Client: The target is a bacterial spore germination protein with an immunoglobulin-like domain, and this chain may be only one domain of it.
Target sequence: MKLTVLSLGFVLLSGWLTNPHIASSSIPVEPSPAQQSVLVDGLPVPIPEYSNELFQNVTVQKIGEDKYAVQGKARVFEGVIDYVVEDGHNELAKGTAKADKAAPGWGEFHFLLQVKKAEPNSTLILVLFEESGKDDGQRLAELPIALPER
The binder is a nanobody of 125 residues, numbered sequentially along the chain.
Starting design: QVQLQESGGGTVQPGGSLKLSCSAAPESKFRLRVRGWFRQAPGQEREFVAGISFRGGTTYYADSVKGRFTISRDNAMNAVYLQMNSVKAEDTAVYYCAAMYYGRDVYGAGDYDYWGQGTQVTVSS

Folding the sequences together gives this model.
């Protein structure tokens, strides 16, 4: 059972003008092959990596029942990375992480995330972004990442 | 929209002190990323002097003013100040208040979205 939600944020087919926003949910970005790997049956298998204009080499590993490790590089104002965790229509978590360098440089970051599903059959989406200076905290360069199930 | 107004400029002797103020219109918010000061002497490019971020409270200074100038903010007054101590003849310039909304480079004038009209500071014996 998989719901496809056309929403704000990333749209795989750029140039969609018919449905600019439906809900606050995000569509996950397709990962690229990672430079890192884990052993499966004694063979290295690449860990998925996520990137966009402000975030590079982002990986997420499930490290416990409701715990995840998140790391990568960011080119953000004052090194502050904003994030939320969403399950479609609900914001389940929010916070910040700090990169070791600020824009215009690329800084490395690592943080731990603990979040529990509100609905057992939901998919959790981690969205990394840079908060703008606008009153509503407009999200810049959103990077939506489906949290690994295992 | 942000409206910026500088005040406090004037003539000061070398080694003296002067305090500049930058206020925003009452409708403005302190959610802007940076409020900063730039200066421009005749025939020169506008150069960064100091800045303060509102989210983190981080202060930034040009090397030429470190240890002599102090930037601060007063959120209740919706204002940012530049305390200029031990001033030098080279500090003579028009001083501009500026605000950053979307930019990322605190030191780059091109990253600032709003500018005041400027206030003259003259360091003269």
Where on the target does it sit?

Consultant: On a largely acidic patch. The target offers E78, D82, E130 and E131, with F77 and L140 as greasy spots and G133 and K134 in a nearby loop. In the starting model, R31, R33, R55 and R104 of the binder pair with the acids, S53 and Y60 hydrogen-bond to E78, and Y101 and Y102 cover the stretch from S132 to K134. All of this is computed: a structure prediction model supplies both the poses and the binding outcomes, and nothing here is measured.

Client: Start with R33M, in CDR1. Does it make this a weaker binder of the target?

Consultant: Yes, weaker, by prediction. R33 packs on the target's F77, forms a salt bridge with E130 and hydrogen-bonds to the backbone of E131. With M33 the model finds no pose it trusts. Methionine can still pack on F77, but it has no charge to offer E130, which is the likely cost. The reference stays as it is.

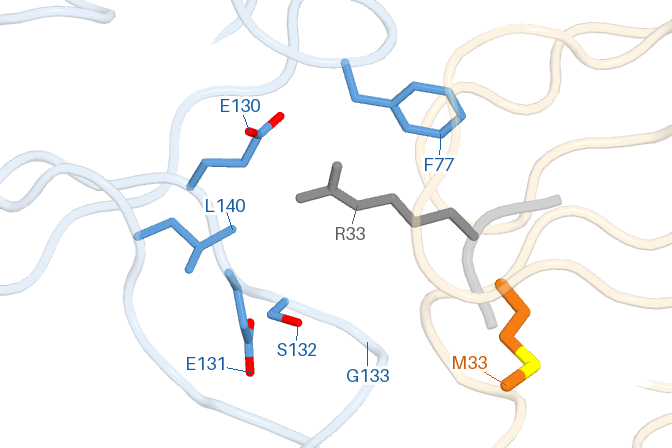
Close-up of R33M, with the old side chain in gray, the new one in orange and target residues including F77, E130 and E131 in blue. Dashes in these pictures mark polar contacts in a single prediction; the text goes by what most predictions agree on, which may be fewer bonds.

Client: Y60E, in CDR2: keep or toss, binding-wise?

Consultant: Toss; binding is predicted to worsen. Y60 hydrogen-bonds to the target's E78. E60 would bring a second negative charge to that acid, so repulsion is the probable reason, and the variant gets no reliable pose.

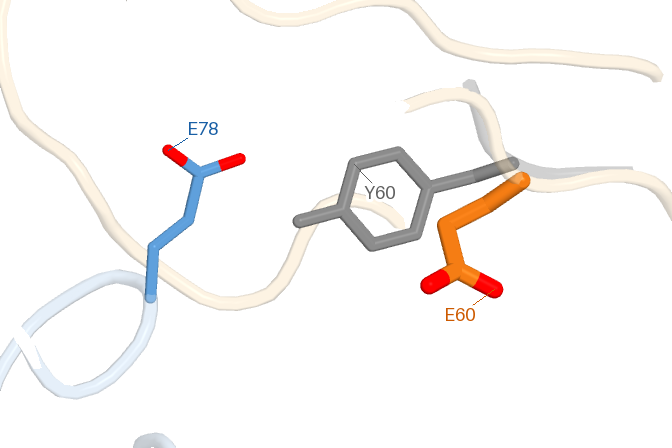
Close-up of Y60E beside the target's E78, with the variant laid onto the earlier design's pose.

Client: Y102H, in CDR3. Does this variant show enhanced affinity over the reference?

Consultant: No, the predicted affinity is comparable. Y102 packs on the target's S132, K134 and L140 and hydrogen-bonds to Q138. H102 holds none of these contacts steadily, and R104 also loses its packing on E130. The contacts alone would suggest a loss, so they don't explain the level result. The substitution is not carried forward.

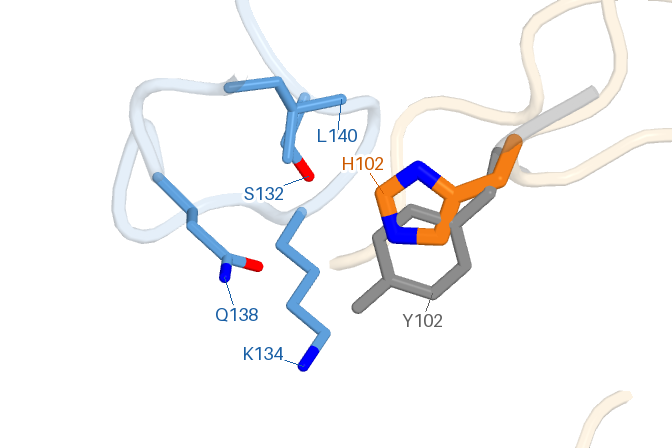
Close-up of Y102H, with the target's S132, K134, Q138 and L140 drawn.

Client: Back to position 33, with R33L. Up, down or flat?

Consultant: Down, the model predicts. Leucine, like methionine, is greasy enough for F77 but cannot pair with E130 or hydrogen-bond through its side chain to the backbone of E131. The missing charge again looks like the problem, and again no dependable pose emerges.

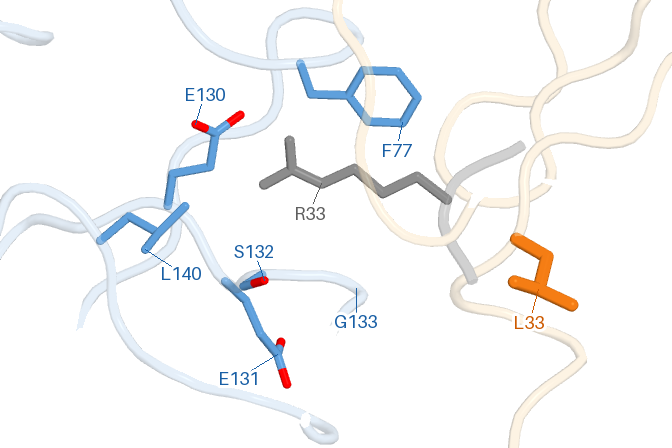
Close-up of R33L, with target residues including F77, E130 and E131 drawn.

Client: Now two substitutions together in CDR1, R31K and R35V. Do they make the binder weaker?

Consultant: No, it is predicted to be stronger. R31 has a salt bridge with the target's E131. K31 gives that up, packs on G133 and forms a backbone-to-backbone hydrogen bond with it. Position 35 has no steady target contact before or after, while R104 gains packing on F77. The pair is never split, so neither substitution can take the credit. Both enter the reference.

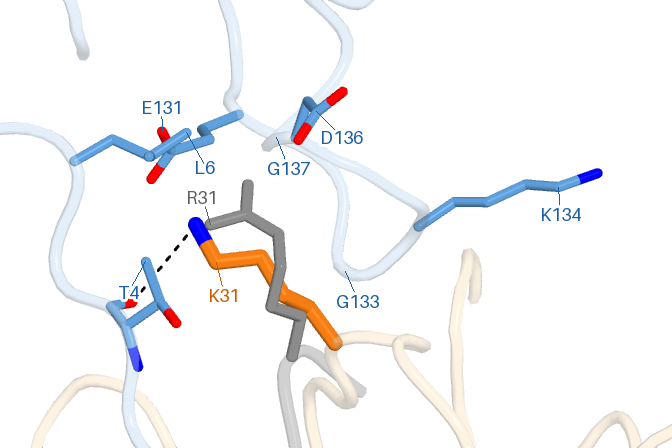
Close-up of R31K, with the old binder laid onto the new pose and target residues including E131, G133 and D136 drawn.

Client: On that new reference, R104K, in CDR3, keeps the positive charge. Keep or toss?

Consultant: Toss; the prediction is worse binding. R104 forms a salt bridge with the target's E130 and packs on L54, F77 and A103. Lysine has the charge but a slimmer end group, so it may not cover those neighbors as well. The model has no confident placement for K104, which leaves that as an inference.

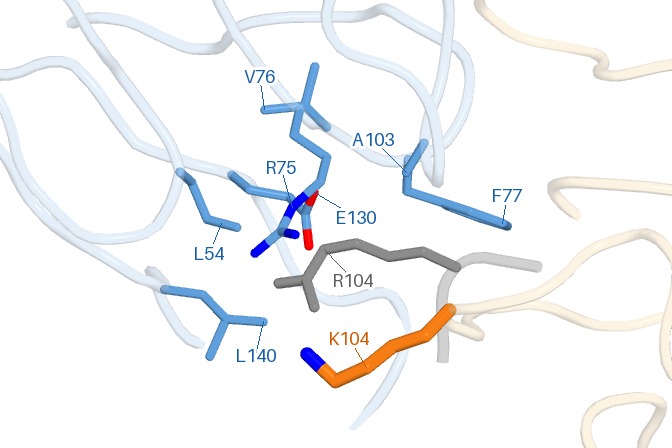
Close-up of R104K, with target residues including L54, F77, A103 and E130 drawn.

Client: R33Y puts an aromatic ring at position 33. Does it enhance affinity over the reference?

Consultant: No, affinity is predicted to be diminished. Tyrosine could stack near F77 and can hydrogen-bond, yet it is neutral where arginine is positive. M, L and Y differ in shape and polarity but all lack the charge, and all three score as losses, so charge is the simplest common reason.

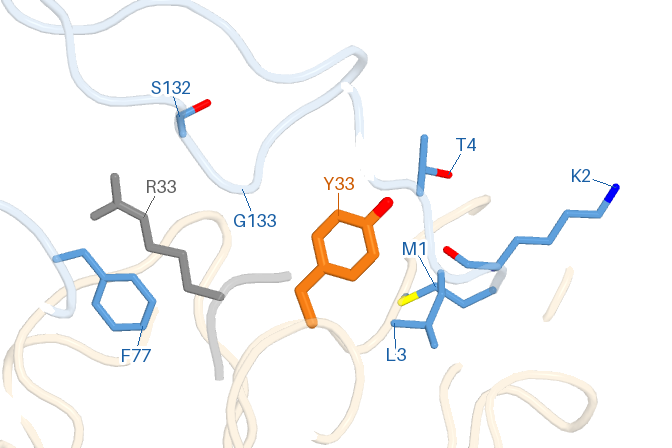
Close-up of R33Y, with the variant laid onto the earlier design's pose and target residues including F77, S132 and G133 drawn.

Client: Y60F removes only a hydroxyl. Up, down or flat?

Consultant: Down, and by a large margin in the prediction. F60 keeps the ring of Y60 but cannot hydrogen-bond to the target's E78 through its side chain. That loss is the likely reason, though the pose is too uncertain to show what replaces it.

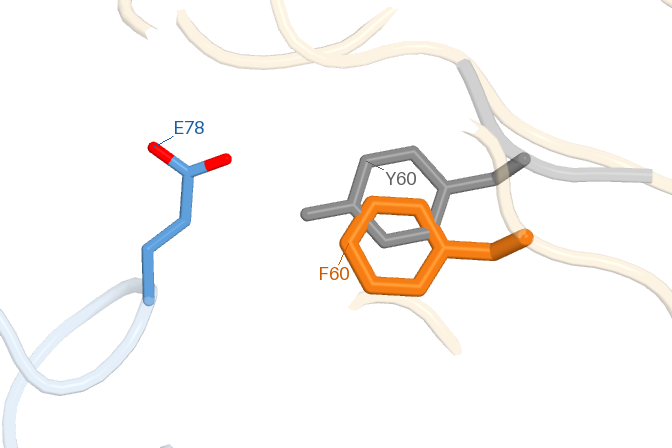
Close-up of Y60F beside the target's E78.

Client: S53Q, also in CDR2, swaps one polar side chain for a longer one. Does it weaken the binder?

Consultant: Yes, it is predicted to be much weaker. S53 is small and hydrogen-bonds to the target's E78. Glutamine can hydrogen-bond too, so lost polarity is not the obvious culprit; its extra bulk may be. No convincing pose is available to settle it.

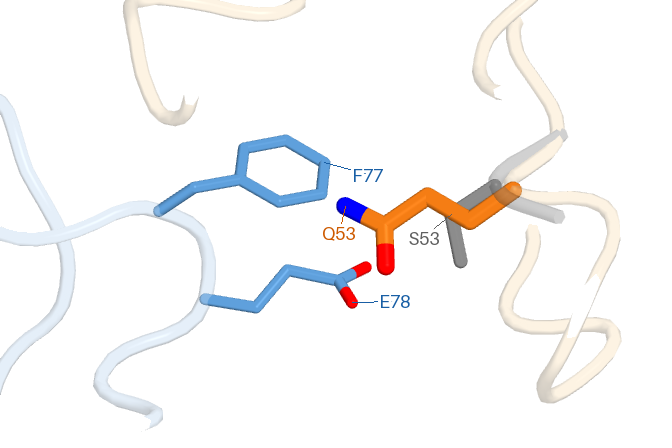
Close-up of S53Q, with the variant laid onto the earlier design's pose and the target's F77 and E78 drawn.

Client: Y60G strips position 60 of its side chain. Keep or toss?

Consultant: Toss; binding is expected to worsen. Glycine has no side chain to reach E78. E, F and G all lose here, which fits a need for tyrosine's neutral hydrogen-bonding group. Why F falls further than G is not something the contacts reveal.

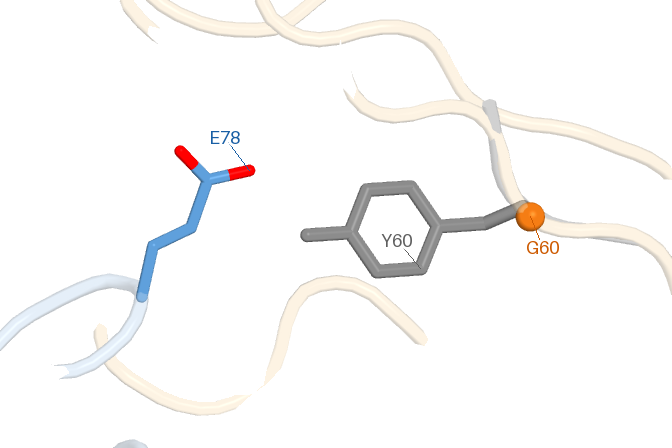
Close-up of Y60G beside the target's E78, with the variant laid onto the earlier design's pose.

Client: F30N, in CDR1, trades an aromatic for a small polar residue. Enhanced affinity?

Consultant: No, comparable, according to the model. F30 packs on the target's D135; N30 makes only slight contact with G133, and R104 loses its packing on F77. An aromatic ring gains little from an acid like D135, which may be why losing it costs so little. The reference keeps F30.

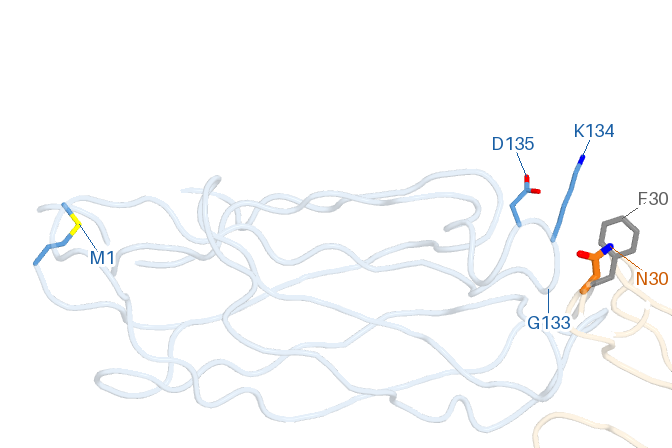
Close-up of F30N, with the target's M1, G133, K134 and D135 drawn.

Client: G56L, in CDR2, adds a greasy side chain where there is none. Up, down or flat?

Consultant: Up, by prediction. G56 has no steady contact, whereas L56 packs on the target's E78 and V80, and a greasy partner for V80 is a plausible gain. The whole pose shifts as well: T58 now hydrogen-bonds to E78, S53 packs on F77 and Y101 packs on G133, while R33 loses F77 and its salt bridge with E130, and R104 loses L54. G56L joins the reference.

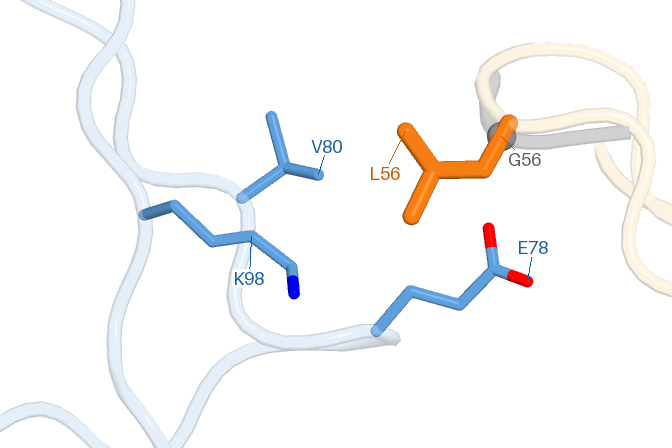
Close-up of G56L, with the old binder laid onto the new pose and the target's E78, V80 and K98 drawn.

Client: G103M does something similar in CDR3. Does it weaken the binder?

Consultant: Yes, much weaker in the prediction. G103 only grazes the target's F77. Methionine is far larger, and the loop may have no room for it, but with no trustworthy pose that remains a guess.

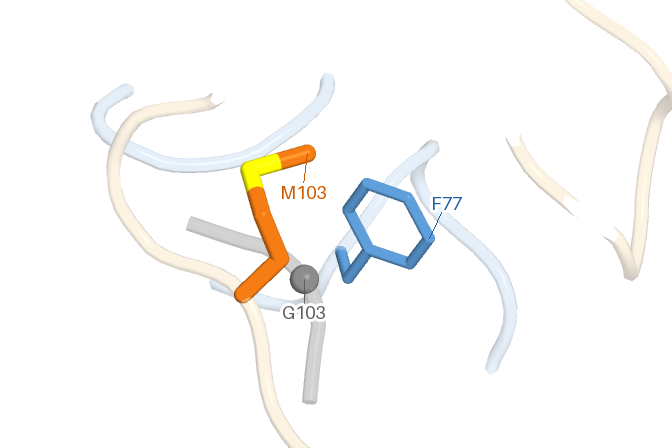
Close-up of G103M beside the target's F77.

Client: Y102L revisits position 102 in the current reference. Keep or toss?

Consultant: Keep; binding is predicted to improve. Y102 now hydrogen-bonds to the target's E130 and packs on E130 and L140. L102 drops the hydrogen bond but packs on E130, S132 and L140, and R104 regains its salt bridge with E130. Leucine's greasy side chain plausibly suits L140. The reference now carries L102.

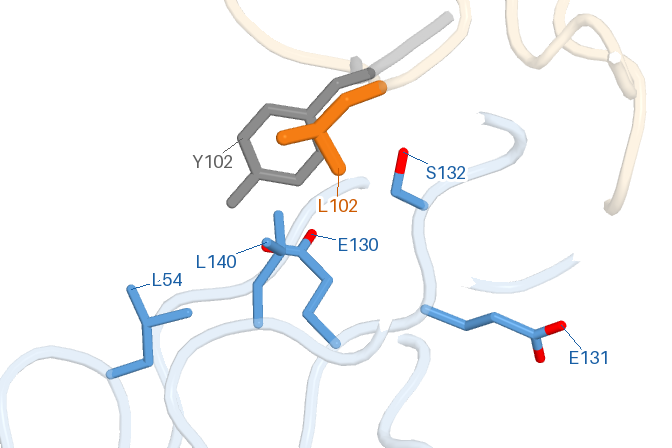
Close-up of Y102L, with the target's L54, E130, E131, S132 and L140 drawn.

Client: V106G, in CDR3. Does it show enhanced affinity over the reference?

Consultant: No, it is greatly diminished in the prediction. V106 packs on the target's F77; G106 has no steady contact, and Y60 loses its hydrogen bond to E78. Losing a greasy side chain opposite F77 is the likely reason.

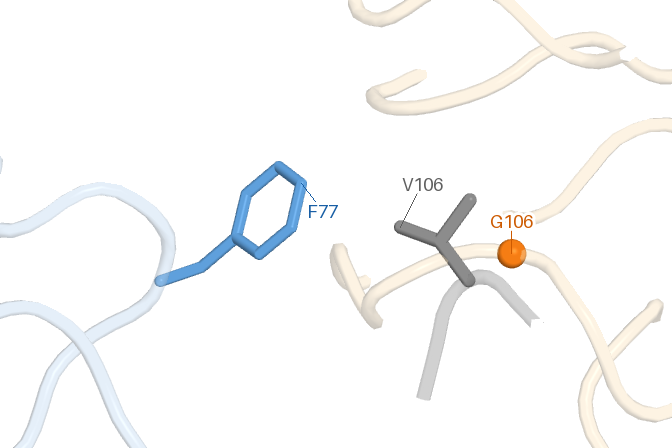
Close-up of V106G beside the target's F77.

Client: R55N, in CDR2, stays polar but drops the charge. Up, down or flat?

Consultant: Down, the model predicts. R55 forms a salt bridge with the target's D82, while N55 only brushes F77 and E78. R33 regains F77 and E130, and R104 regains L54, but Y101 loses its contacts with G133 and S53 its packing on F77. The lost charge opposite D82 probably matters most.

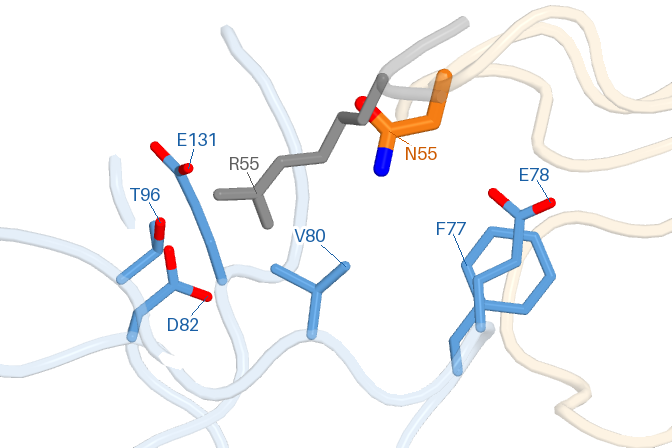
Close-up of R55N, with target residues including F77, E78 and D82 drawn.

Client: Y101L, in CDR3, replaces another tyrosine with leucine. Does it make the binder weaker?

Consultant: No, stronger, by prediction. L101 keeps what Y101 has: a backbone-to-backbone hydrogen bond with the target's G133 and packing on G133 and K134. Elsewhere, D113 gains a salt bridge with K134, while K31 loses its backbone bond to G133, S53 its packing on F77 and L102 its packing on E130. That mixed picture doesn't clearly explain the gain. Y101L is carried forward.

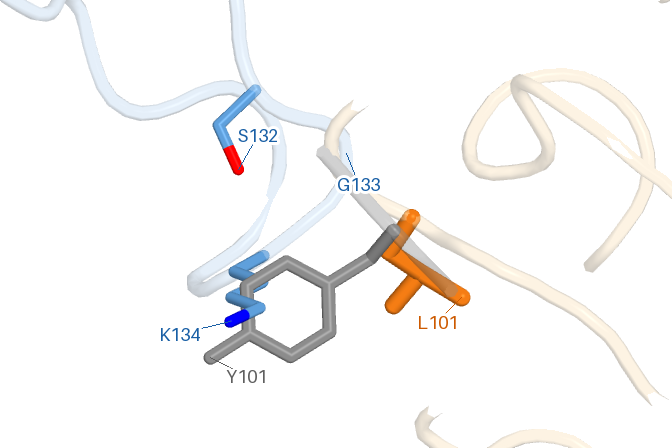
Close-up of Y101L, with the target's S132, G133 and K134 drawn.

Client: Which design comes out best overall?

Consultant: The one carrying R31K, R35V, G56L, Y102L and Y101L, which is predicted to bind far better than the start, with a confident interface. Whether it really binds is unknown.
Final design: QVQLQESGGGTVQPGGSLKLSCSAAPESKFKLRVVGWFRQAPGQEREFVAGISFRLGTTYYADSVKGRFTISRDNAMNAVYLQMNSVKAEDTAVYYCAAMLLGRDVYGAGDYDYWGQGTQVTVSS

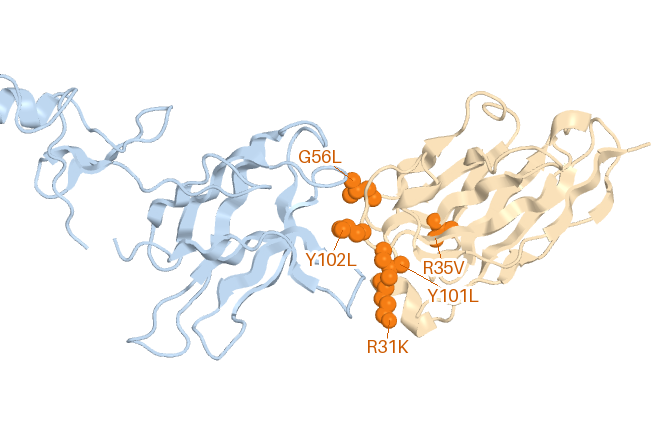
The whole final complex, with the target in pale blue, the binder in pale orange and the side chains that differ from the start as orange spheres.

Client: What does this target want from a binder?

Consultant: The predictions favor positive charge against its acids. Arginine is preferred at 33, near E130 and E131; at 55, opposite D82; and at 104, opposite E130, where even lysine loses. Position 31 tolerates lysine, which pairs with D136 in the final model, but R31K is tested only alongside R35V.

Around E78, they favor small or neutral hydrogen-bonding groups: S53, T58 and Y60. Avoid an acid, a bare ring or glycine at 60, and glutamine at 53.

Greasy side chains suit 56, against V80; 102, against L140; and 106, against F77. Leucine also does well at 101, for less obvious reasons. Greasiness is no general remedy, though: it fails in place of R33, and methionine fails at G103, which is best left as glycine.